Biochemist: The target is an AsnC/Lrp transcription regulator ligand binding domain-containing protein from Coxiellaceae.

Target sequence: MAWHAFIAIKCNGKLNENHWEQVKQWAEVDKVWSSMGDWDFWMEANDNIKNTSDLEKLVFKLRKEPWVQSTTTYWWKEV

Starting nanobody, numbered sequentially like the target: DVQLVESGGGLVQPGGSLRLSCAASESISSSELMAWYRQGPGEQRELVAVIAYDGNSAYADSVKGRFTISRDNAKNMVYLLMSNLRPEDTAVYYCNRVRRDPWGQGTQVTVSS

Structural biologist: The structures are predicted, and every verdict on binding is computed from their interfaces rather than measured.

Biochemist: The binder's Ala58, in CDR2, lies against the target's Trp42. What does A58R do to the complex?

Structural biologist: It is predicted to weaken it, and no reliable pose emerges. A long, charged side chain probably cannot fit against that ring.

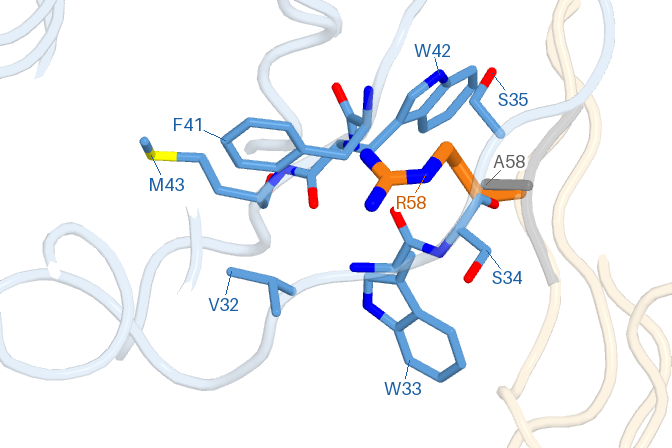
A58R laid onto the template's pose near target Trp33 and Trp42, with the old side chain gray, the new one orange and target residues blue. Each close-up shows one of several predicted models, with close polar atoms joined by dashes; the text goes by what most predictions agree on, which may be fewer bonds.

Biochemist: Asn56 in CDR2 touches the target's Trp42 and hydrogen-bonds to its Tyr74. Is N56Y an improvement on the template?

Structural biologist: No, a predicted step backward, with the placement uncertain. Tyrosine may be too bulky to replace that small polar contact.

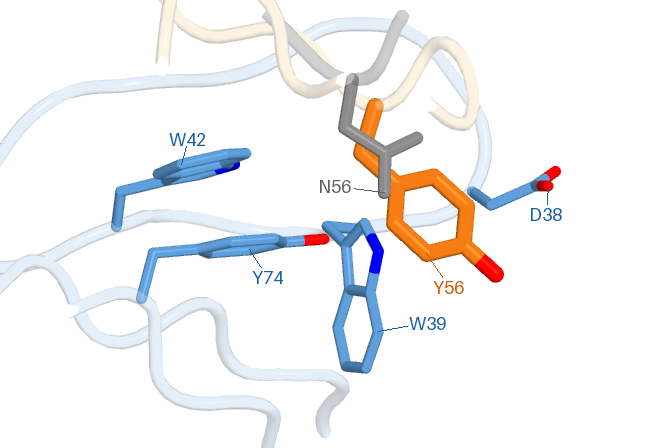
N56Y with target Asp38, Trp39, Trp42 and Tyr74.

Biochemist: Glu32 in CDR1 has no steady contact with the target. Would E32M lose grip?

Structural biologist: No, the modelled grip stays about the same. Methionine reaches the target's Tyr74 and Trp76, but the binder's Arg99 loses its hydrogen bond to target His4, perhaps cancelling the gain. The template keeps Glu32.

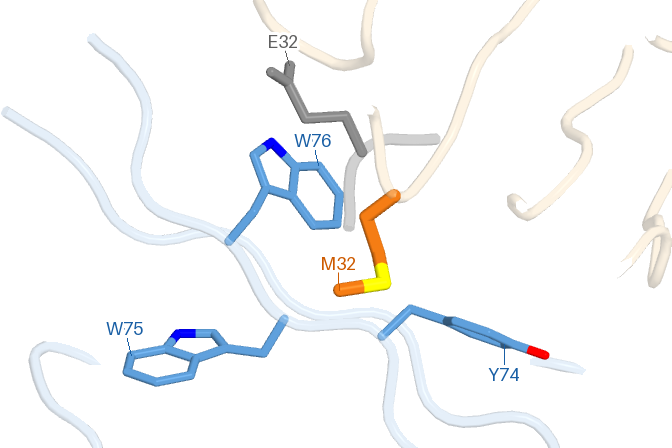
E32M with target Tyr74, Trp75 and Trp76.

Biochemist: Suppose we introduce E32D/A58N/Y59G. Besides Glu32 and Ala58, that changes CDR2's Tyr59, which pairs backbones with the target's Ser34 and rests on its Met36.

Structural biologist: Predicted binding weakens, and the complex has no dependable arrangement. Asparagine may crowd the target's Trp42, and glycine removes the side chain beside Met36, but no single swap can be blamed.

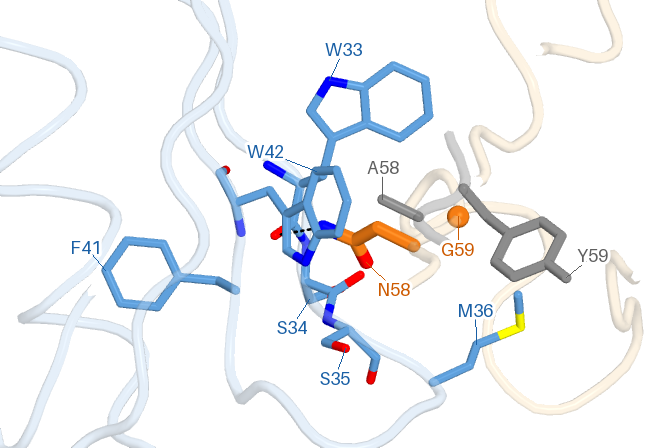
A58N/Y59G with target Trp33, Ser34, Met36 and Trp42.

Biochemist: Asp54 in CDR2 hydrogen-bonds to the target's Tyr74. Does D54S improve binding?

Structural biologist: No, it is predicted to be roughly neutral, and we keep aspartate. Serine only grazes Tyr74, so that bond seems dispensable.

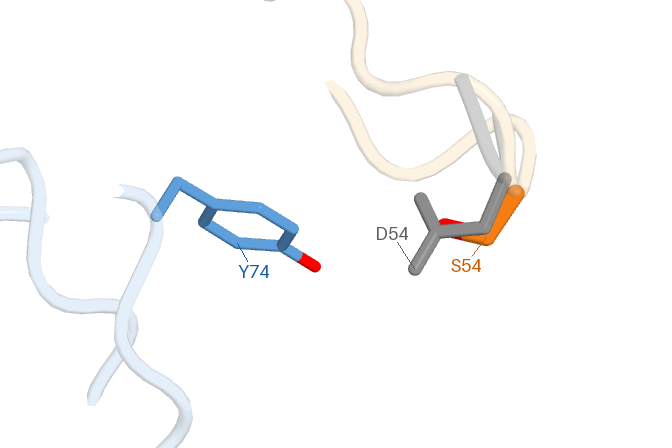
D54S with target Tyr74.

Biochemist: Leu33 in CDR1 nestles among the target's Phe6, Trp42, Tyr74 and Trp76. Does L33R raise, lower or preserve binding?

Structural biologist: It lowers predicted binding sharply, leaving no credible pose. Burying a charge in that aromatic cluster is probably costly.

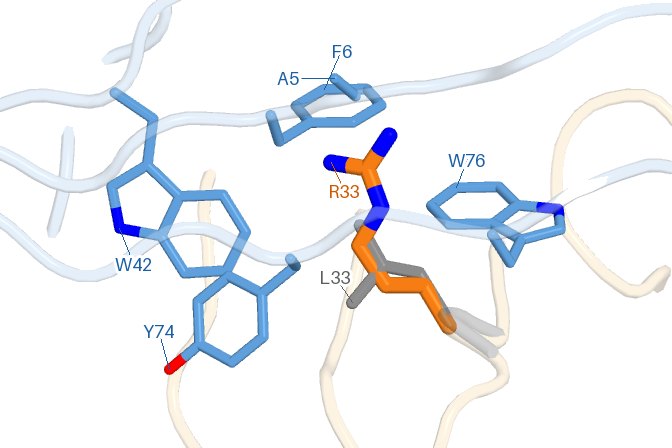
L33R laid onto the template's pose among target Phe6, Trp42, Tyr74 and Trp76.

Biochemist: Ser57 in CDR2 makes a hydrogen bond involving backbone with the target's Ser35. What does S57G do to the strength of the complex?

Structural biologist: Nothing notable in the prediction, so the template stands. Glycine just brushes target Ser34 to Met36 and Trp42. The binder's Ala58 gains target Trp33, while its Asn56 leaves Trp42 and its Asp61 loses a bond to Ser34. The serine side chain appears unnecessary.

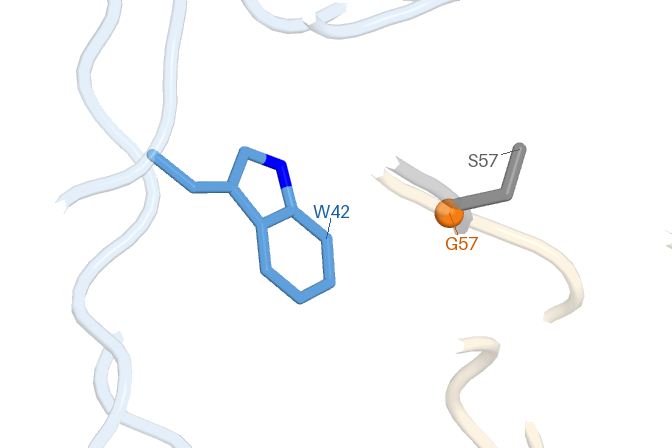
S57G with target Trp42.

Biochemist: L33F/A58S/Y59F changes the binder's leucine in the aromatic cluster, its alanine against target Trp42 and its tyrosine over target Met36. Does it beat the template?

Structural biologist: No, it is predicted to be worse, and its position is unresolved. Phenylalanine might overfill the space at 33, or serine might suit 58 poorly, but this mutant cannot separate the causes.

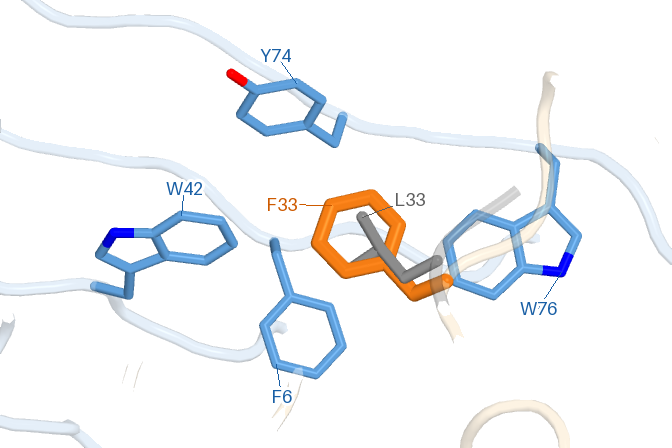
L33F with target Phe6, Trp42, Tyr74 and Trp76.

Biochemist: Ala52 in CDR2 touches the target's Tyr74. Would A52E loosen the grip?

Structural biologist: No, the predicted grip tightens, and this mutant becomes the template. Glutamate hydrogen-bonds to the target's Trp39 and Tyr74 and lies along Trp42 and Tyr74. Its length likely lets it pack against the rings while accepting bonds from their NH and OH groups.

The neighbours adjust too. The binder's Leu47 gains target Phe6, its Val50 leaves Trp42, and its Asn56 moves from Trp42 to Gly37. Its Asp54 gives up the Tyr74 bond and sits near the target's like-charged Asp38, apparently a tolerable price.

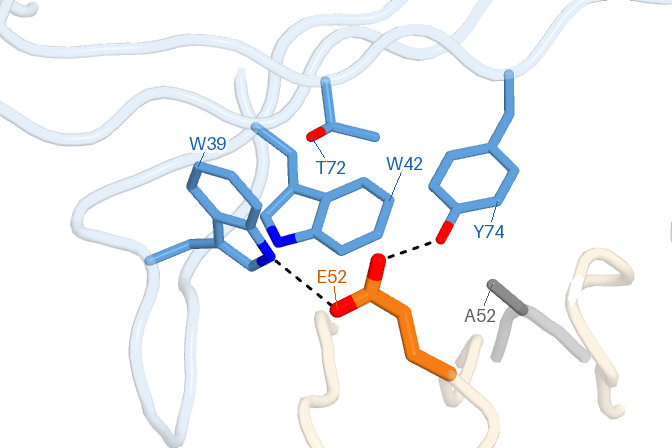
A52E with target Trp39, Trp42 and Tyr74.

Biochemist: Val98 in CDR3 now contacts the target's Trp76. Suppose we introduce V98W?

Structural biologist: Predicted binding improves, so the template now carries A52E/V98W. Tryptophan spreads over the target's His4, Ala5, Phe6, Tyr74 and Trp75, probably burying surface that valine cannot reach. Target Trp76 gains packing from the binder's Arg100 and a backbone hydrogen bond with its Arg99, although Arg99 loses a salt bridge to target Glu78.

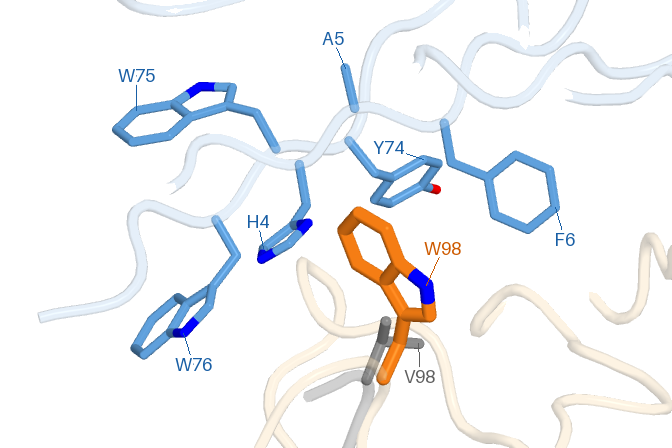
V98W with target His4, Phe6, Tyr74, Trp75 and Trp76.

Biochemist: With the binder's Trp98 covering that patch, does W98S improve binding?

Structural biologist: No, it makes predicted binding worse. Serine touches only the target's Trp76, and the binder's Arg99 loses its hold on target His4 and its salt bridge to Glu44. New contacts from the binder's Leu33, Val50 and Arg100 do not compensate. Position 98 seems to need a broad side chain.

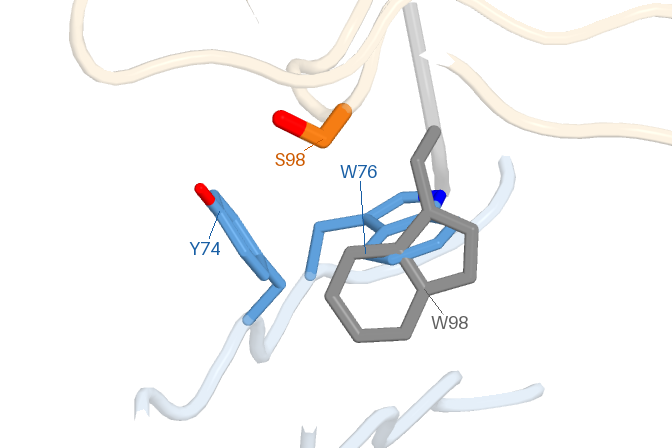
W98S near target Tyr74 and Trp76, with the old binder laid onto the new pose.

Biochemist: In this template, the binder's Ser57 bonds to the target's Ser35 and pairs backbones with its Met36. Does S57D raise, lower or preserve binding?

Structural biologist: It lowers it greatly in the prediction, and no trustworthy complex forms. A carboxylate so near the target's backbone may disrupt the pairing.

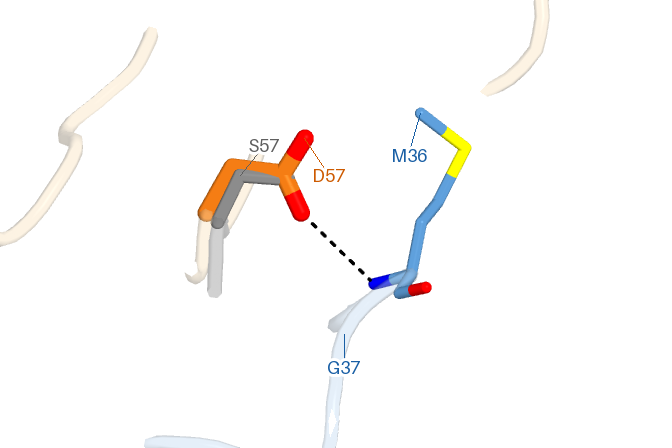
S57D with target Met36 and Gly37.

Biochemist: Arg100 in CDR3 leans on the target's Trp76. What does R100F do to the complex?

Structural biologist: It is predicted to weaken it severely, with no convincing pose. Arginine can lay a flexible chain and positive charge against a tryptophan, which phenylalanine cannot copy, though that one contact hardly explains so large a drop.

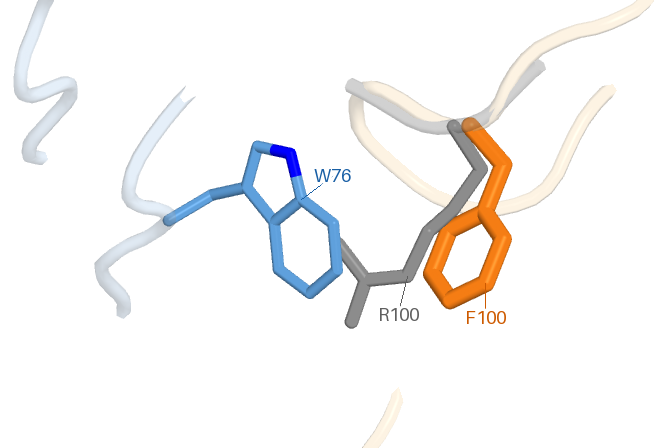
R100F laid onto the template's pose beside target Trp76.

Biochemist: The binder's Leu33 now sits against target Trp42 and Tyr74. Is L33I an improvement?

Structural biologist: No, a large predicted step backward, and the docking becomes uncertain. Isoleucine is just as hydrophobic but branches nearer the backbone, so shape probably matters here as well as the absence of charge.

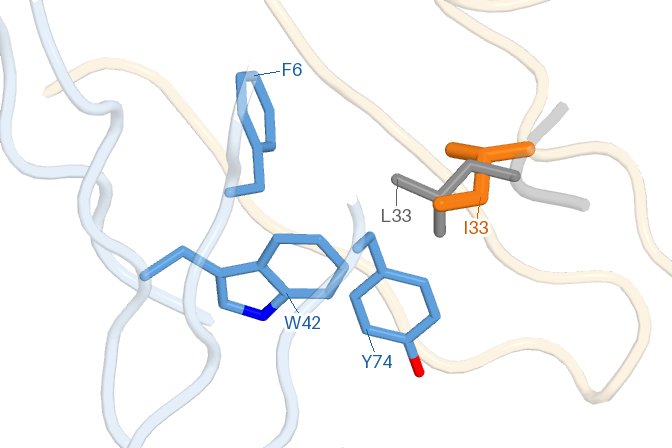
L33I with target Phe6, Trp42 and Tyr74.

Biochemist: Back to the binder's Ser57, alongside target Ser35 and Met36. Would S57Y lose grip?

Structural biologist: Yes, the modelled grip loosens drastically, without a settled pose. Since tyrosine and aspartate both fare badly while glycine is tolerated, there is probably little room where the backbones meet.

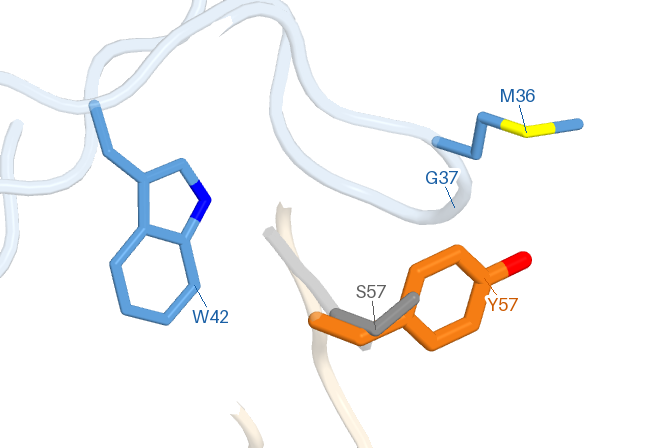
S57Y with target Met36, Gly37 and Trp42.

Biochemist: Suppose we introduce S57G/Y59I/D101G. The binder's Ser57 and Tyr59 run along target Ser34 to Met36, while Asp101 in CDR3 makes no steady contact.

Structural biologist: Predicted binding improves, giving a new template. Gly57 keeps the backbone pairing with target Met36 and adds a backbone hydrogen bond to Trp42. Ile59 keeps the pairing with target Ser34 and rests against both Ser34 and Met36. Gly101 stays out of contact, and the binder's Arg99 loses its backbone bond with target Trp76.

A closer fit along the target's strand is plausible, but no swap can take the credit. S57G alone is roughly neutral in the starting design.

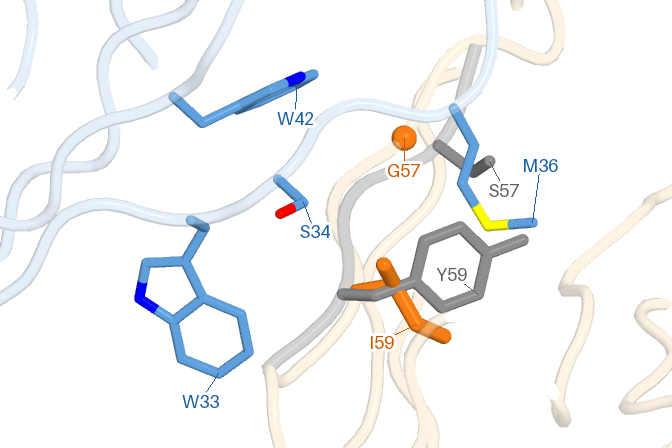
S57G/Y59I with target Trp33, Ser34, Met36 and Trp42.

Biochemist: Which design comes out best overall?

Structural biologist: That one, carrying A52E/S57G/Y59I/V98W/D101G. It is predicted to bind far better than the start, with a confidently modelled interface.

Final sequence: DVQLVESGGGLVQPGGSLRLSCAASESISSSELMAWYRQGPGEQRELVAVIEYDGNGAIADSVKGRFTISRDNAKNMVYLLMSNLRPEDTAVYYCNRWRRGPWGQGTQVTVSS

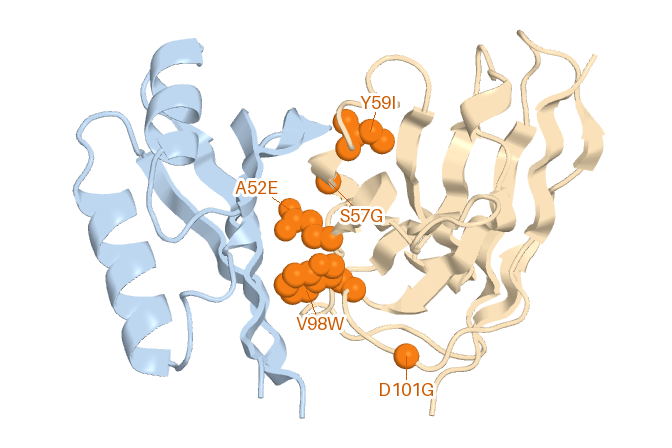
The whole final complex, with the target pale blue, the binder pale orange and side chains that differ from the start as orange spheres.

Biochemist: So what does this target want from a binder?

Structural biologist: The predictions favor close coverage of its aromatic face. On the binder, that means leucine at 33 against target Phe6, Trp42 and Tyr74, and tryptophan at 98 over target His4, Phe6, Tyr74 and Trp75. Glutamate at 52 supplies hydrogen bonds to target Trp39 and Tyr74. The binder's Arg99 engages target His4 and Glu44, and its Arg100 lies against Trp76.

They also favor backbone pairing with the target's Ser34 and Met36, with glycine or serine at binder position 57, alanine at 58 and a hydrophobic side chain such as isoleucine at 59. Positions 32 and 54 seem more forgiving. They disfavor arginine or isoleucine at 33, tyrosine at 56, bulk or charge at 57, arginine at 58, a small residue at 98 and phenylalanine at 100.